Researcher: The target is archaeal prefoldin subunit beta: MVELNLTPHLQEKLEQAQKLQGELEVIVAQRYQLEVSLKEVEKSLEELEKVGDDAPIYKHVGSILVRAKSKDEVKKELEEKKEMLELRIKAVQRQQELLQKKYEEIQREFAAAYGGGAVSG

The starting nanobody is: EVQLVESGGGLVQPGGSLRLSCTTSTSLSNLFRTGWYRQAPGKQRELVASIGARGRTDYADSMKGRFTISRDNARNTVFLEMNNLTTEDTAVYYCNALEPGPFGEYYNYWGQGTQVTVSS

This is the structural model for those sequences.
Amino acid sequence: MVELNLTPHLQEKLEQAQKLQGELEVIVAQRYQLEVSLKEVEKSLEELEKVGDDAPIYKHVGSILVRAKSKDEVKKELEEKKEMLELRIKAVQRQQELLQKKYEEIQREFAAAYGGGAVSG
Amino acid sequence: EVQLVESGGGLVQPGGSLRLSCTTSTSLSNLFRTGWYRQAPGKQRELVASIGARGRTDYADSMKGRFTISRDNARNTVFLEMNNLTTEDTAVYYCNALEPGPFGEYYNYWGQGTQVTVSS
């Protein structure tokens, strides 16, 4: 297999691109986990609306179940959790865009370095 | 990172009013909470009021009815309207913002503070 003949500068950029790829994989996995969590909270809110105001509601606190004071208390907690998850997803999206932009800059550097051959056309 | 710039402090007579402003370097819709704390000489910093990304407000019990927090999303600015001021309201007022990060972090930002002095 023929290797590219890389300058020290371009070899450093290749290493940076590999690191960015790893960081992109991590941020994409985090986005997926947050989106799953958001769907779970949304489902919980949907099911909570089906429960009567006087029905007992229990929530997990670690390994135990604790009776909630009211349906409204649980709804408020879930809505706050939903809001926090939505904000974290926005933060993840911004970081993903930043990493992709950096990766694209490196791709352009390689195109400039190796795309400068004569073109008949 | 989020920068917070306060303005609007000053000297006012008892019974008077002031409006504090805090301009943020990011959209207010990216912040879980933005609000105001104050610190009088010799006292601990205490919450005055806060406002959430969707507009939910919280007030310390002692400020309710006299102080109003509001926001202008287009200008990235949070306001504190302070009415019927007394000498007990004399303090440095700090803008505060809480930003959630991608991996469960919380970034807690403070402004430099603006002095409010209530004196006859």

Modeller: All structures and binding effects here are predictions, and experiments might show otherwise.

Researcher: Numbering each chain sequentially, what do N30D and G101E do? Binder Asn30 hydrogen-bonds to target Arg94, while Gly101 grazes target Arg88 and Ala91.

Modeller: Predicted binding is weaker, so the parent sequence stays. No reliable pose emerges to explain why, though glutamate may fit poorly where glycine lies close to the helix.

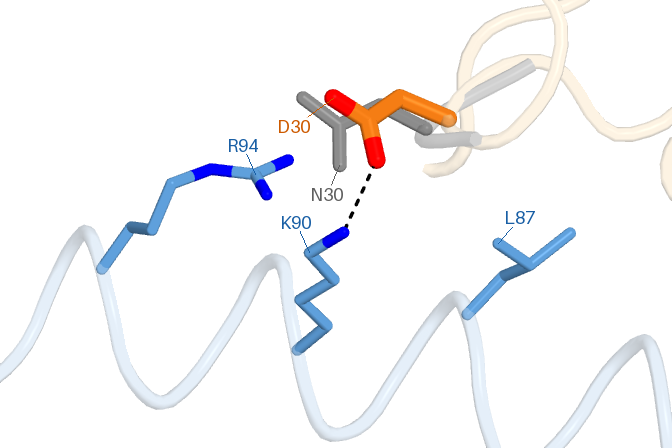
N30D is shown by target Leu87, Lys90 and Arg94, with the old side chain gray, the new one orange and target residues blue. Each close-up shows one of several predicted models, with close polar atoms joined by dashes; a bond that most other predictions lack is treated as absent in the text.

Researcher: What about N30D with P100V? In CDR3, Pro100 rests against target Met84, Leu87 and Arg88.

Modeller: This pair is predicted to boost binding and is carried forward. Val100 keeps those contacts and Asp30 forms a salt bridge with target Lys90, although binder Glu99 loses its bridge to target Arg94. Either the new charge pair or valine's fit could be responsible.

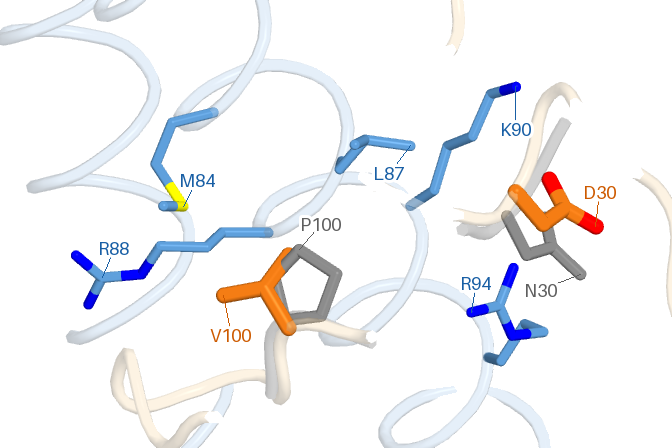
P100V and N30D appear with target Met84, Leu87, Arg88, Lys90 and Arg94.

Researcher: And P102M with F103I? Pro102 contacts target Ala91 and Val92; Phe103 covers target Val26, Ile27 and Gln30.

Modeller: Predicted binding is about the same, and neither change is kept. Met102 additionally reaches target Ile27 and Gln95, but Ile103 makes little contact, so a gain may cancel a loss.

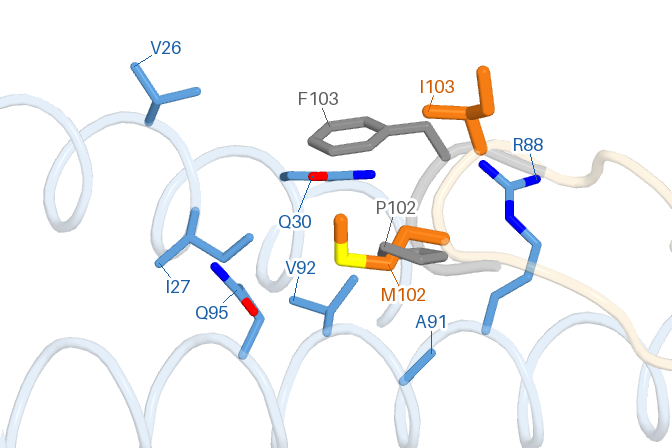
P102M and F103I are drawn with target Val26, Ile27, Gln30, Ala91, Val92 and Gln95.

Researcher: How do R56E and V100T fare? Arg56 lies against target Lys76, and Val100 against target Met84, Leu87 and Arg88.

Modeller: The variant is expected to be a much weaker binder and is dropped. Its placement is uncertain. Glutamate may be repelled by nearby target acids, and threonine brings a hydroxyl to a largely nonpolar patch.

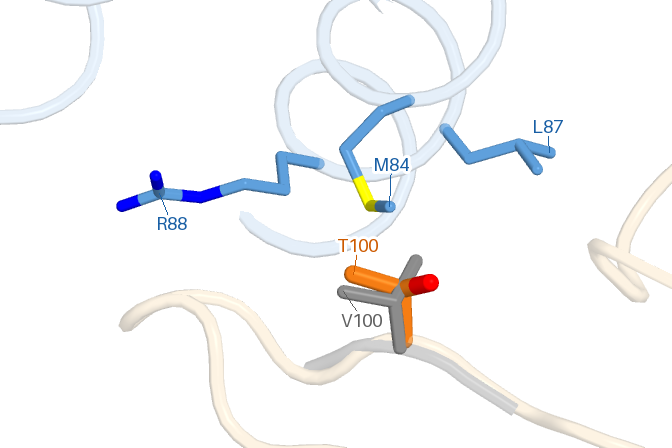
V100T is shown beside target Met84, Leu87 and Arg88.

Researcher: What of P102L and G104E? Pro102 sits on target Ala91 and Val92, while Gly104 only brushes target Arg88.

Modeller: Predicted binding is stronger, making this the parent sequence. Leu102 extends to target Gln95, while Glu104 remains peripheral. Binder Asp30 and Arg56 gain salt bridges to target Arg94 and Glu83, respectively. Leucine's broader packing plausibly helps, though its effect is not isolated.

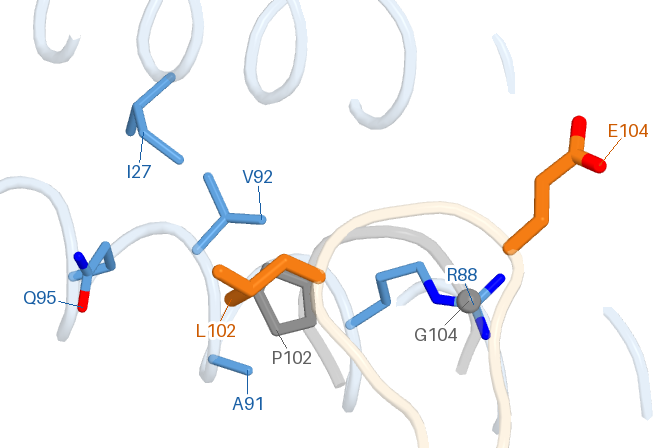
P102L and G104E appear with target Arg88, Ala91, Val92 and Gln95.

Researcher: What happens with A53I, L102P and Y106K? On the target, Ala53 touches Glu83 and Leu87, Leu102 covers Ala91, Val92 and Gln95, and Tyr106 meets Met84.

Modeller: Together they are predicted to diminish binding, so none is retained. Ile53 keeps alanine's neighbours but loses a backbone hydrogen bond to target Glu83. Pro102 gives up target Gln95, and Lys106 finds no lasting partner. Lost aromatic packing may contribute, as may salt bridges lost elsewhere.

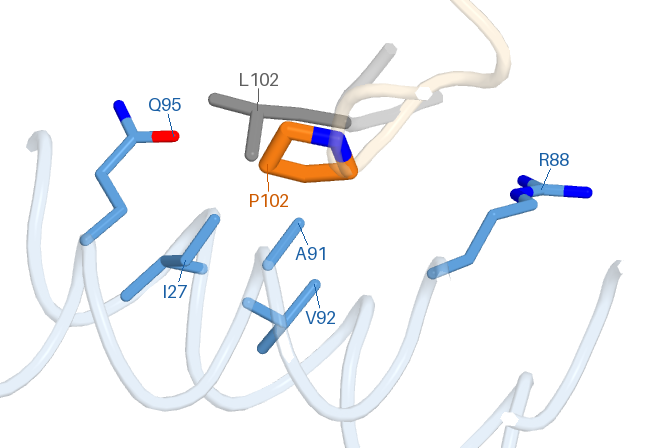
L102P is drawn with target Ile27, Ala91, Val92 and Gln95.

Researcher: And V100G with L102Y? Val100 now contacts target Leu87 and Arg88, and Leu102 occupies the patch around target Val92.

Modeller: Predicted binding is far weaker, and the parent sequence stands. There is no dependable pose, but glycine probably removes packing and loosens the loop, while tyrosine may be too bulky.

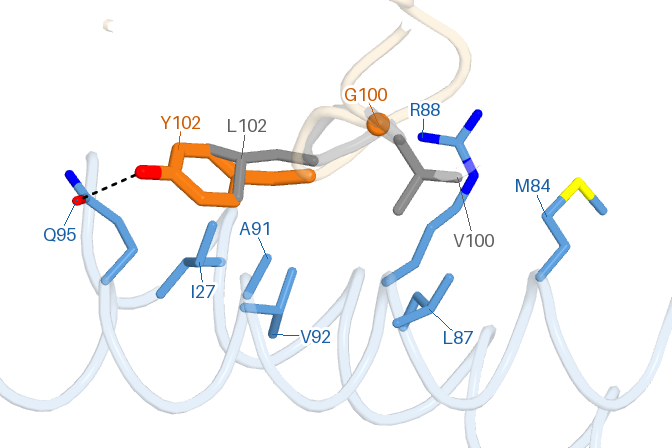
L102Y and V100G are shown with target Leu87, Arg88, Ala91, Val92 and Gln95.

Researcher: How about F32L and E99R? Phe32 lies across target Glu83, Met84 and Leu87; Glu99 has no persistent target contact.

Modeller: The variant is expected to bind about as well, and is not adopted. Leu32 touches the same residues and Arg99 stays unengaged, suggesting that position 32 does not need an aromatic ring.

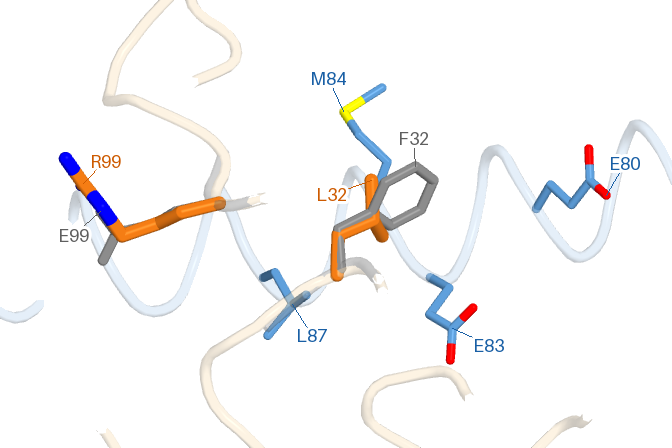
F32L and E99R appear with target Glu80, Glu83, Met84 and Leu87.

Researcher: What do L102F, F103Y and Y106W do? Leu102 sits by target Val92, Phe103 on target Val26 and Gln30, and Tyr106 on target Met84.

Modeller: They are predicted to diminish binding and are discarded. Phe102 and Trp106 keep their partners, but Tyr103 loses target Val26, and binder Asp30 loses its bridge to target Arg94. The larger side chains may shift how the loop sits.

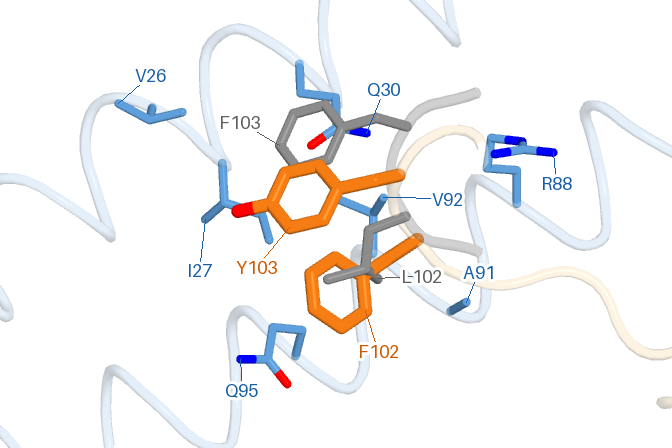
L102F and F103Y are drawn with target Val26, Gln30, Ala91, Val92 and Gln95.

Researcher: And L31K with L102T? Leu31 skims target Leu87, while Leu102 spans target Ala91, Val92 and Gln95.

Modeller: This is expected to be a far weaker binder, so the parent sequence remains. Lys31 reaches target Arg94, but Thr102 falls short of target Gln95, and binder Phe32 leaves target Glu83, Met84 and Leu87. Lysine may pull CDR1 out of position, compounding threonine's smaller footprint.

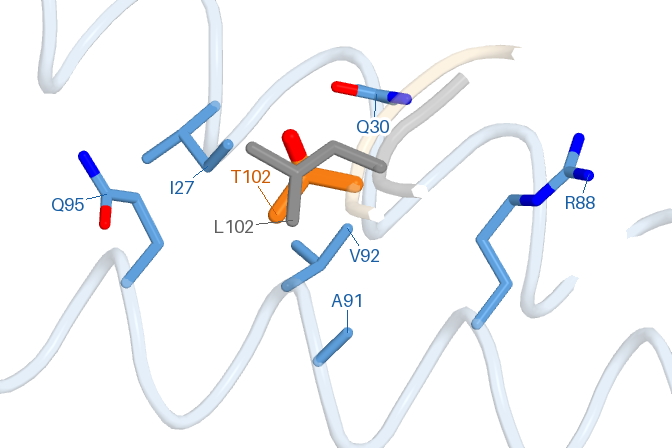
L102T is shown by target Gln30, Ala91, Val92 and Gln95.

Researcher: What about R33L and V100E? Arg33 forms a salt bridge with target Glu80, and Val100 rests on target Leu87 and Arg88.

Modeller: Predicted binding is much weaker, and both changes are dropped. With no trustworthy pose, the reason is conjecture: leucine cannot make the salt bridge, and glutamate would put a charge against nonpolar surface.

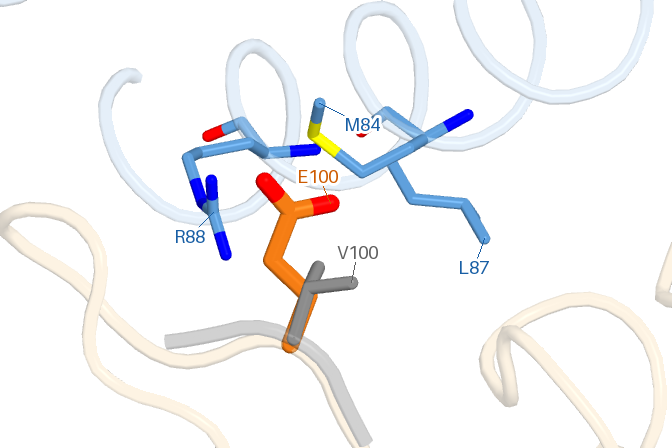
V100E is laid onto the parent sequence's pose beside target Met84, Leu87 and Arg88.

Researcher: How do F32L, G52R and A53I fare? Phe32 and Ala53 both contact target Glu83 and Leu87, while Gly52 scarcely reaches that glutamate.

Modeller: The combination is predicted to boost binding and becomes the parent sequence. Leu32 and Ile53 preserve the packing, while Arg52 lies against target Glu80 and takes over binder Arg56's salt bridge to target Glu83. Arginine on this acidic patch is a plausible cause, since the other changes appear in earlier variants without a gain, but none is tested alone.

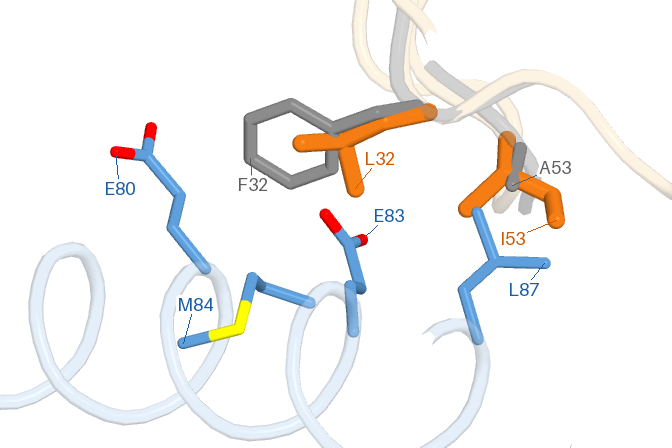
F32L and A53I appear with target Glu80, Glu83, Met84 and Leu87.

Researcher: What of R52Y and E104I? Arg52 engages target Glu80 and Glu83; Glu104 hardly meets target Arg88.

Modeller: They are predicted to diminish binding sharply and are not kept. Tyr52 still touches target Glu80 but cannot form the salt bridge, and Ile104 stays marginal. That suggests charge matters more than bulk at position 52.

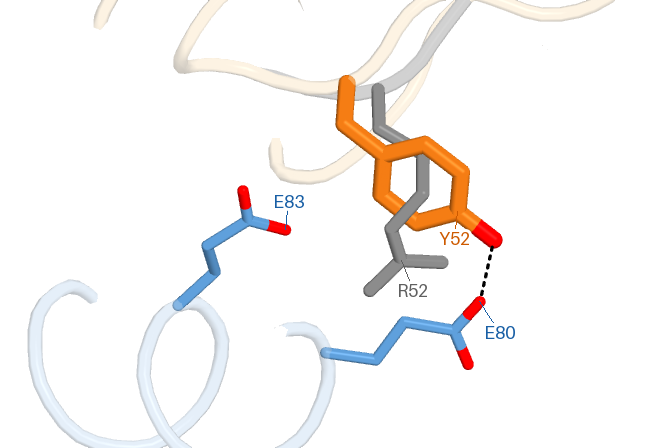
R52Y is drawn with target Glu80 and Glu83.

Researcher: And R56K with L102D? Arg56 now touches target Lys76 and pairs with target Glu79 and Glu80. Leu102 still covers the patch around target Val92.

Modeller: Predicted binding is far weaker, leaving the parent sequence in place. The variant cannot be positioned reliably. Lysine preserves the charge, so aspartate facing nonpolar residues is the likelier cause.

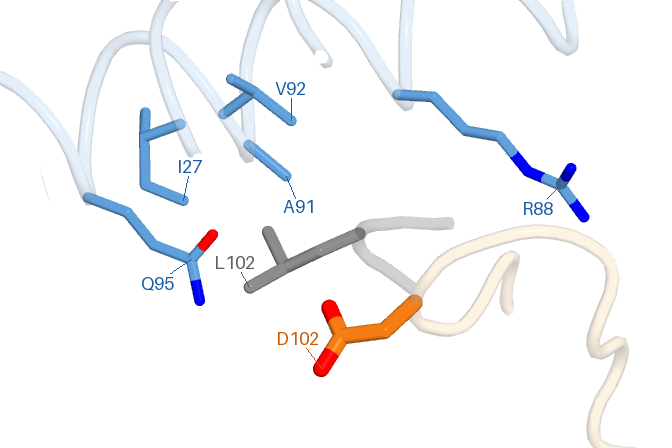
L102D is shown by target Ile27, Ala91, Val92 and Gln95.

Researcher: What happens with L32Y, R56M and Y106W? Leu32 contacts target Glu83, Met84 and Leu87, Arg56 bridges to target Glu79 and Glu80, and Tyr106 meets target Met84.

Modeller: The result is expected to be a weaker binder and is set aside. Both aromatics retain their partners, whereas Met56 makes no stable contact, so the missing salt bridges are the likeliest explanation.

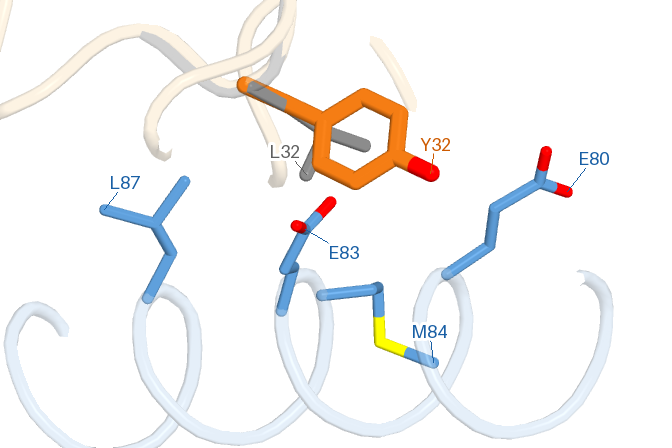
L32Y appears with target Glu80, Glu83, Met84 and Leu87.

Researcher: Which design is best overall?

Modeller: The one carrying N30D, F32L, G52R, A53I, P100V, P102L and G104E: EVQLVESGGGLVQPGGSLRLSCTTSTSLSDLLRTGWYRQAPGKQRELVASIRIRGRTDYADSMKGRFTISRDNARNTVFLEMNNLTTEDTAVYYCNALEVGLFEEYYNYWGQGTQVTVSS

Its predicted binding is much stronger than the starting nanobody's, with moderate confidence in the interface.

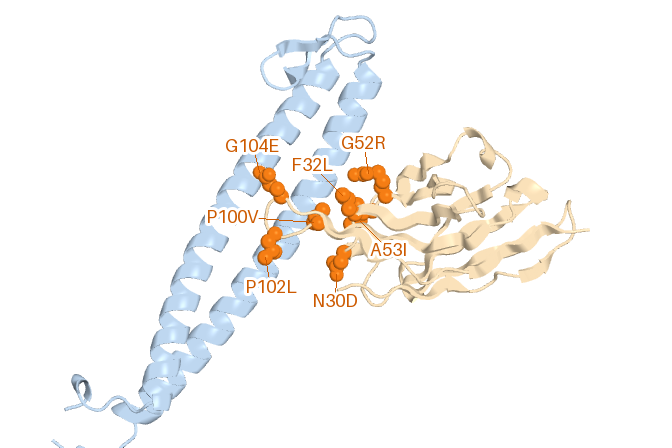
The final complex shows the target in pale blue, the binder in pale orange and side chains differing from the start as orange spheres.

Researcher: What does this target want from a binder?

Modeller: The predictions favor nonpolar packing along its helices, flanked by complementary charges. Binder Leu32, Ile53, Val100 and Tyr106 cover the area around target Met84 and Leu87, with phenylalanine also acceptable at 32. Leucine at 102 suits target Ala91, Val92 and Gln95, and phenylalanine at 103 suits target Val26 and Gln30. The CDR3 backbone adds hydrogen bonds to target Gln30 and Arg88.

For charges, they favor aspartate at binder position 30, facing target Lys90 and Arg94, and arginines at 52, 54 and 56, facing target Glu79, Glu80, Glu83 and Glu86.

The changes come in groups, so individual effects are inferred. Still, the predictions argue against glycine or polar side chains at binder position 100, glutamate at 101, short polar or aromatic residues at 102, lysine at 31, and removing the positive charge at 52 or 56.